Interviewer: The target is an SPW repeat-containing protein from Sphingobacteriaceae: MKRPISRKAHGIADWTYIPLTALAPELLHFKNDKKPATLARLMAAAMLGSALVTRSEWGLFKYMPFKAHLGADIALGAVSLLAPWFGKFSDNAAARNTFLVIGLSGIVIGGLLTQRKEM

The starting nanobody, numbered sequentially, is: QVQLVESGGGLVQAGGSLRLSCAASGRTSSINVMGWFRQAPGKEREIVGAIYGSSGSIYYADSVRGRVTISRDYAQNTVYLQMNSLKPEDTAVYYCAAIGPADKYDVERPEDYHYWGQGTQVTVSS

Structure prediction before any mutation:
């Protein structure tokens, strides 16, 4: 099984998901449900921090190995998938579905589709 | 289905306090949001505040922020609206409303609420 996404292309996905995750509460109409809204903003901040310190074409500080960044993507993805139930907002369909999409995307892209080559 | 019954309305002097109750019955496990709206004479219904069913997040409209508190008794399926420092401008019919299962909704929009109580009058005298 080959991994079609390069480290450079993966960074494009990161920088796309960061603002979309941060603004999801407004864009998908769950901003007034404070628990998932706050969690979405915290996850975006974690994704931003991870992207900025990663040794990649898109990183600013380049301290963290790219393999560790992919591990963080998988971990954040798992948190996102479980959050609607552990955070008790699974009955809010907009918030639930947002976290499921973000979580699954992170695990698949970070865990299965992205090449692990270091810079 | 869901039935909502408000209680606790009445006449109160400005600066006073009043607690409204909304008892829900029927298929209450399907309620995603419980909200309070009010409608003054000649005006449109406006949100006062809302509480999310599972998460417990509470939204307050800016016009009442700091003066009202929403709380919930899960055992009795009842939501309370405690109003303090009441002003004559708070005079309105107060409605309890609920959102059932839905893909998207805005808690501020009356059109997104599926169930409504009959309303209780609150009158604040000067």

Designer: All structures and outcomes here are computed predictions, not laboratory measurements.

Interviewer: The first candidate changes the binder's CDR2: S to L at position 54 and S to Y at position 57. What happens?

Designer: It ranks worse than the starting design, which remains the baseline. S54 hydrogen-bonds to target D91, and S57 to target D33 and the backbone of K34 and K35. With both replaced, the model cannot place the binder reliably, and neither swap can be blamed individually.

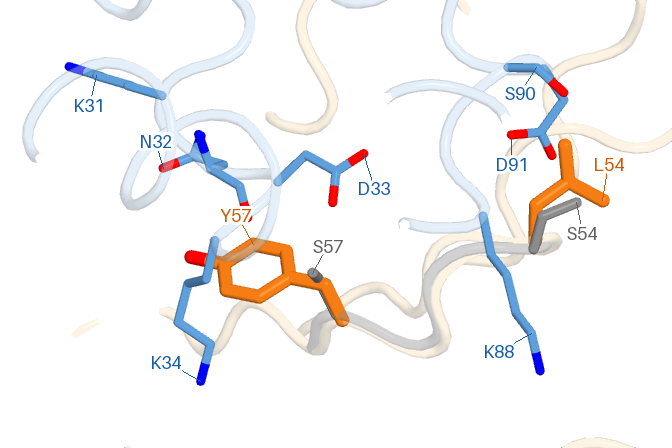
S to L at position 54 and S to Y at position 57, overlaid on the earlier pose near target D33 and D91, with old side chains gray, new ones orange and target residues blue. These views use one predicted model apiece and draw its polar contacts as dashes; some don't hold up in repeat predictions, and the text doesn't count them.

Interviewer: What about A to Q at position 102, in CDR3?

Designer: The ranking is essentially unchanged, so the baseline stays. The alanine only grazes target A93, and glutamine finds no lasting partner.

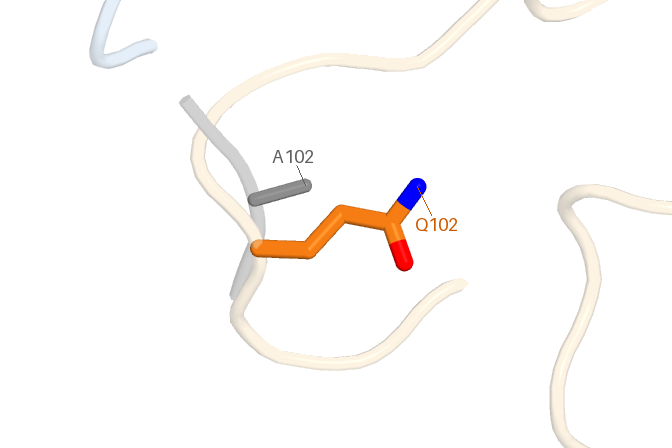
A to Q at position 102, with no target residue close enough to show.

Interviewer: And S to E at position 57?

Designer: That comes out behind in the prediction. Serine's bonds give way to an uncertain pose. Glutamate is longer and negatively charged, probably a poor neighbor for the target's acidic D33.

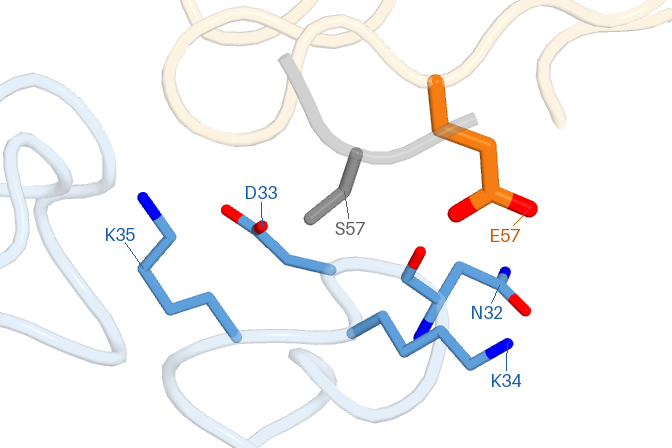
S to E at position 57, near target D33, K34 and K35.

Interviewer: How does K to M at position 104, in CDR3, fare?

Designer: The modelled interface improves greatly, making this the new baseline. Lysine rests against target H29, while methionine covers both H29 and L28. An uncharged, greasy side chain plausibly suits these helix-end residues better. The binder's D106 also begins touching and hydrogen-bonding to H29.

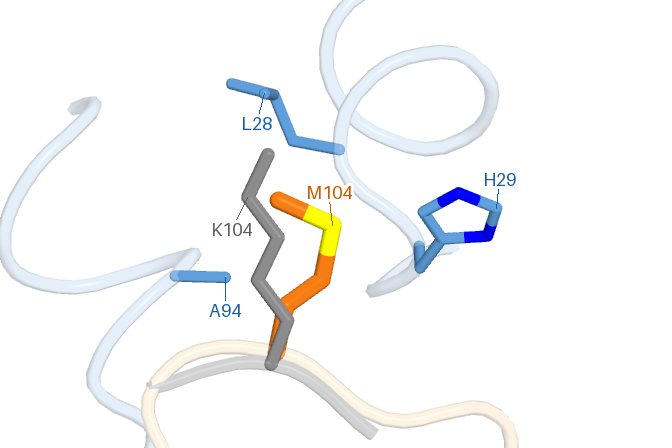
K to M at position 104, near target L28, H29 and A94.

Interviewer: What of S to I at position 55 with S to N at position 57?

Designer: The pair ranks far worse, and the binder sits differently. Both serines hydrogen-bond to target D33, and S55 also uses its backbone to hold K35 and K88. Afterward, I55 has no stable contact and N57 lies against target D91 and N92 instead.

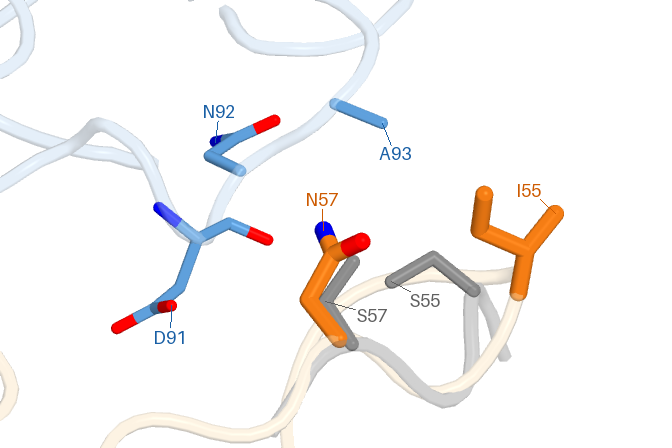
S to I at position 55 and S to N at position 57, with the old binder overlaid on the new pose near target D91 and N92.

Interviewer: And Y to S at position 105?

Designer: The modelled interface deteriorates sharply, leaving no dependable pose. This CDR3 tyrosine only brushes target H29 and N92, so its contacts don't explain the loss. Its ring may support the loop's shape.

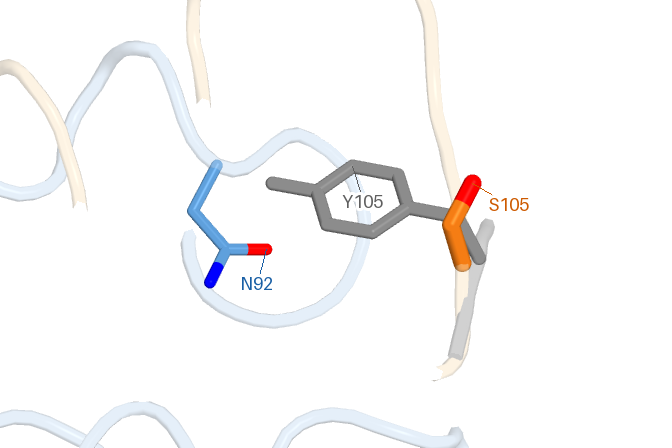
Y to S at position 105, near target N92.

Interviewer: Suppose we combine S to A at position 55 and D to Y at position 106.

Designer: That falls far behind in the prediction, with no convincing placement. Alanine lacks the hydroxyl that bonds to target D33, and tyrosine replaces the aspartate that bonds to target H29. Either change could be responsible.

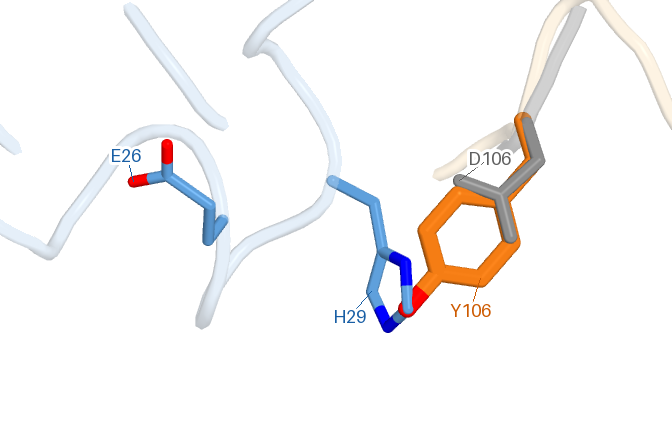
D to Y at position 106, overlaid on the earlier pose near target E26 and H29.

Interviewer: What does S to R at position 55 do alone?

Designer: It ranks far worse, and the pose becomes uncertain. Arginine might seem a natural partner for target D33, but serine's backbone bonds hold this position close to K35 and K88. A long, positive side chain probably fits badly between those lysines.

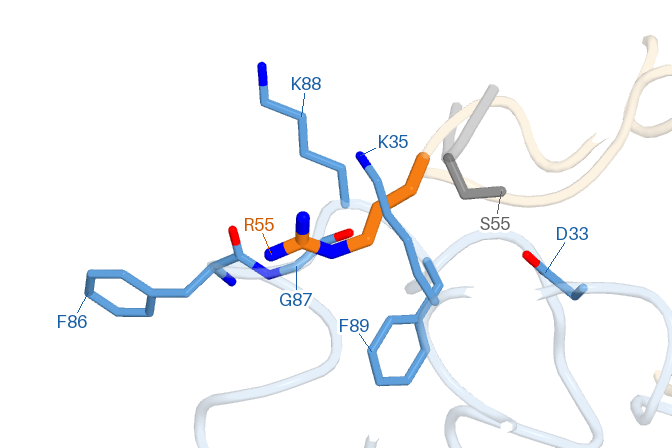
S to R at position 55, overlaid on the earlier pose near target D33, K35 and K88.

Interviewer: How about Y to R at position 52 with Y to P at position 105?

Designer: Together they come out far behind. Y52, in CDR2, lies against target N32 and D33 and hydrogen-bonds to the D33 backbone, while Y105 has only glancing contacts. Without the two rings no reliable pose emerges, though this candidate cannot separate their effects.

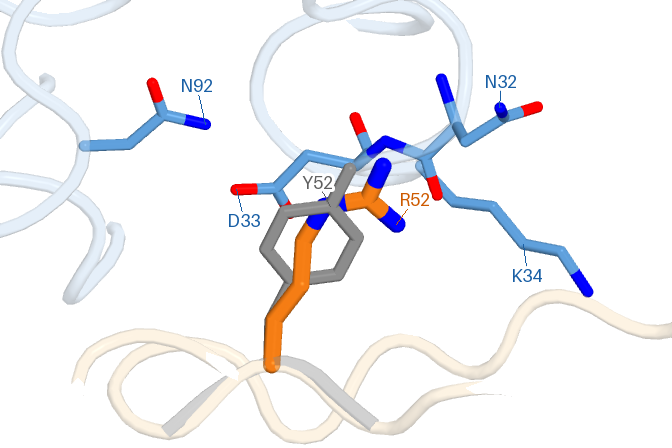
Y to R at position 52, overlaid on the earlier pose near target N32 and D33.

Interviewer: And V to I at position 107, in CDR3?

Designer: The modelled interface deteriorates. Both side chains sit against target N32, but the binder's D106 loses its hold on target H29. The extra bulk may nudge the loop.

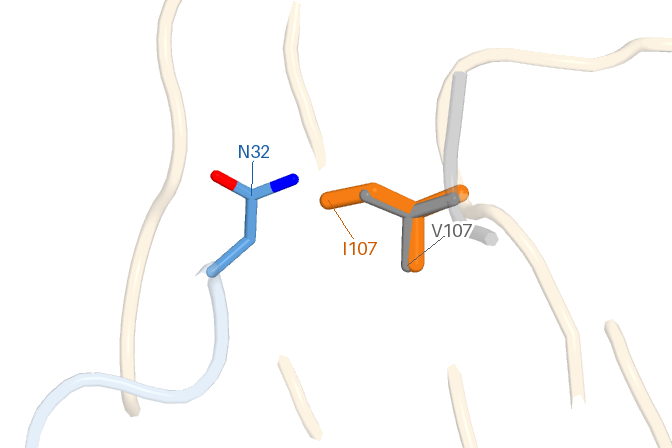
V to I at position 107, beside target N32.

Interviewer: What happens with Y to Q at position 105?

Designer: It ranks worse. Glutamine skims target H29 and N92, as tyrosine does, plus D91, but the neighboring D106 again lets go of H29. That fits the idea that the tyrosine helps position CDR3.

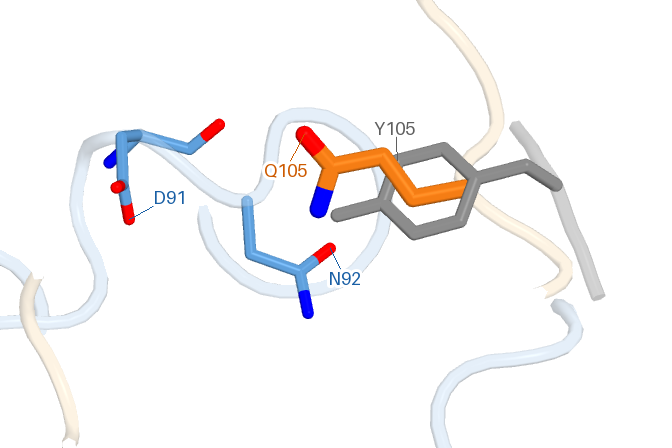
Y to Q at position 105, near target D91 and N92.

Interviewer: What about the binder's own residue 32: N to R at position 32, in CDR1, with G to A at position 53, in CDR2?

Designer: This comes out ahead and becomes the baseline. Both original residues merely brush target D91. Arginine now lies against it and hydrogen-bonds to its backbone, while alanine has no lasting contact and the binder's S54 loses its backbone bond to D91. Arginine's reach and charge may suit that acidic residue, but neither swap is isolated.

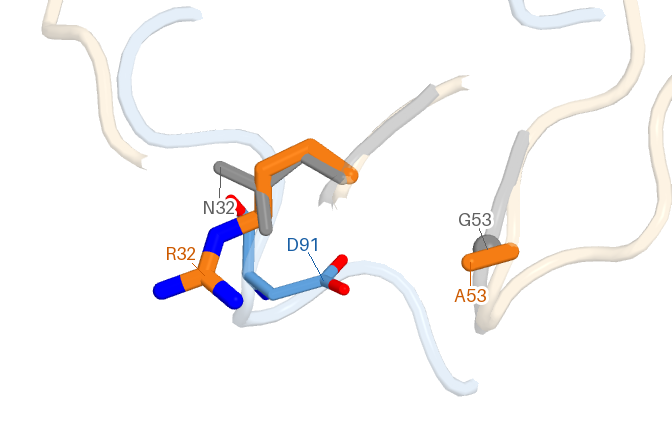
N to R at position 32 and G to A at position 53, near target D91.

Interviewer: And Y to R at position 52 by itself?

Designer: It ranks far worse, with no trustworthy pose, so this swap is damaging even alone. Flexible arginine apparently cannot reproduce the flat ring's fit against target N32 and D33.

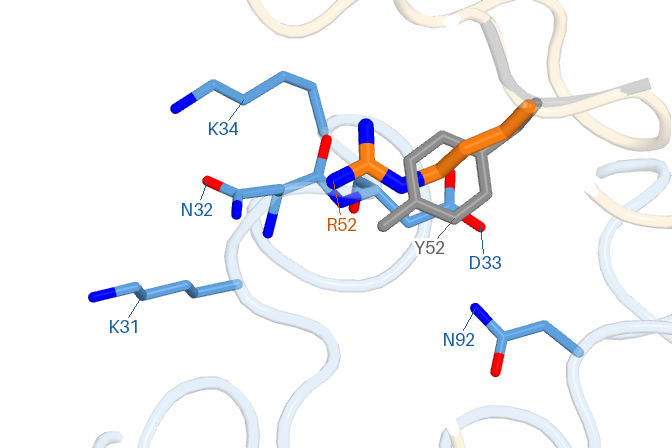
Y to R at position 52, overlaid on the earlier pose near target N32, D33 and K34.

Interviewer: How does S to Q at position 54 do?

Designer: The modelled interface improves, and the swap joins the baseline. Serine offers just its hydrogen bond to target D91. Glutamine lies against K88 and D91 and bonds to S90 and the backbone of S90 and D91, while its own backbone bonds to D91. A longer, neutral amide seems well matched to this polar loop. The binder's E108 also gains a hydrogen bond to target N32.

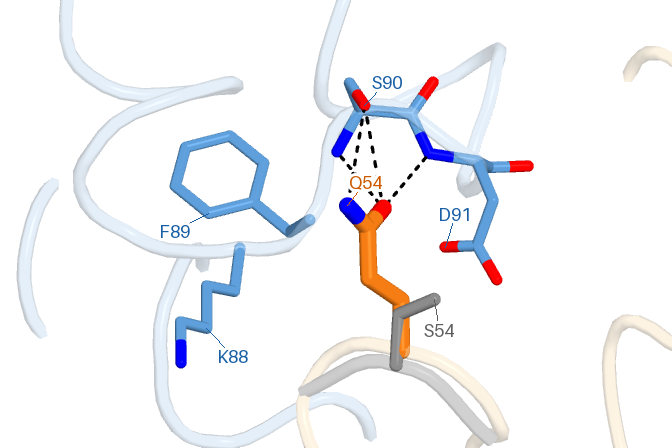
S to Q at position 54, near target K88, S90 and D91.

Interviewer: What about S to P at position 57?

Designer: It lands far behind in the prediction. The binder shifts, and serine's contacts with target D33 and K34 give way to faint ones with D91 and N92. Proline has no hydroxyl and constrains the backbone, and either could matter.

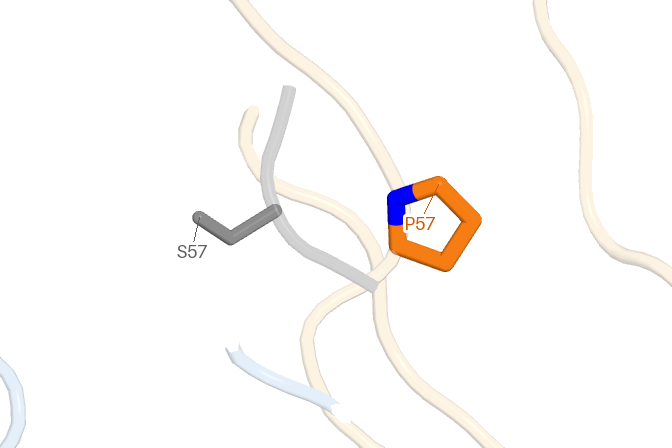
S to P at position 57, with the old binder overlaid on the new pose and no target residue close enough to show.

Interviewer: And Y to S at position 52?

Designer: The modelled interface deteriorates severely, and the placement is unreliable. Serine keeps a hydroxyl but probably cannot reach the target's D33 backbone or cover its N32 as tyrosine does.

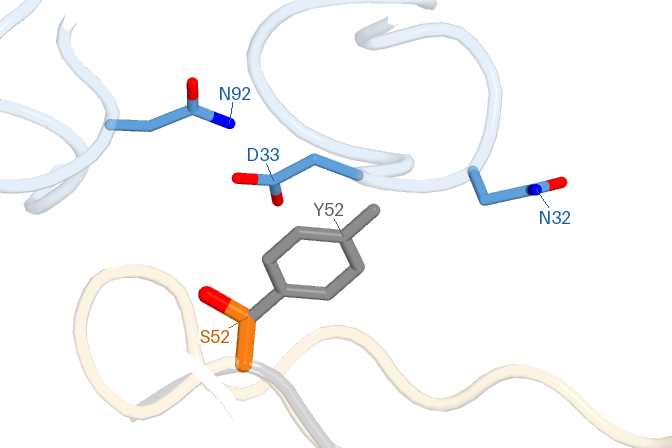
Y to S at position 52, overlaid on the earlier pose near target N32 and D33.

Interviewer: What does Q to D at position 54 give?

Designer: It ranks worse. Aspartate still touches target K88 and D91, but glutamine's hydrogen bonds disappear, and a negative charge now sits close to D91, where repulsion is likely.

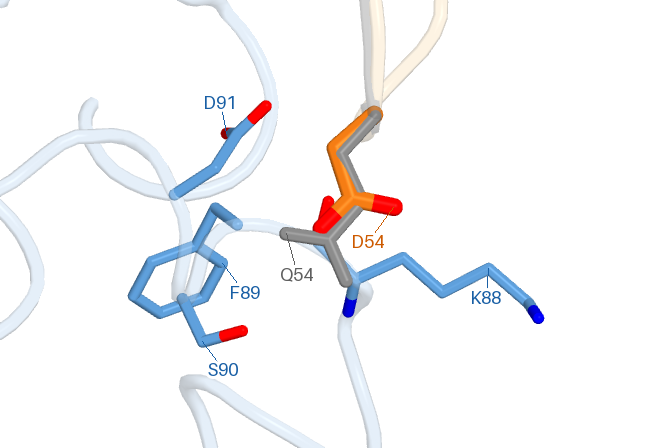
Q to D at position 54, near target K88, S90 and D91.

Interviewer: Which design is best overall?

Designer: The baseline carrying R32, A53, Q54 and M104. It ranks far better than the start, with a confidently predicted interface: QVQLVESGGGLVQAGGSLRLSCAASGRTSSIRVMGWFRQAPGKEREIVGAIYAQSGSIYYADSVRGRVTISRDYAQNTVYLQMNSLKPEDTAVYYCAAIGPADMYDVERPEDYHYWGQGTQVTVSS

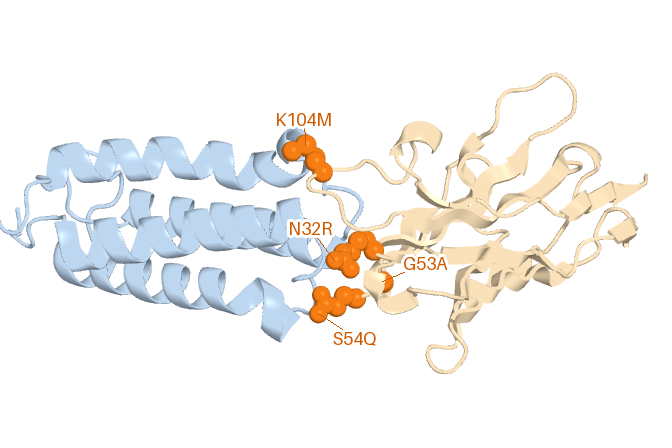
The final complex, with the target pale blue, the binder pale orange and changed side chains as orange spheres.

Interviewer: So what does this target want from a binder?

Designer: The predictions favor a close, polar fit from CDR2: an aromatic Y52 against target N32 and D33, and small serines at 55 and 57 bonding to D33. At the target's D91 loop they favor a neutral amide at 54, and possibly arginine at 32, seen only alongside A53. In CDR3 they favor hydrophobic M104 against target L28 and H29, with Y105 and V107 retained, apparently keeping D106 on H29.

They disfavor acidic side chains at 54 or 57, near the target's aspartates, arginine at 55, proline at 57, and losing either tyrosine ring at 52 or 105, even though Y105 hardly meets the target.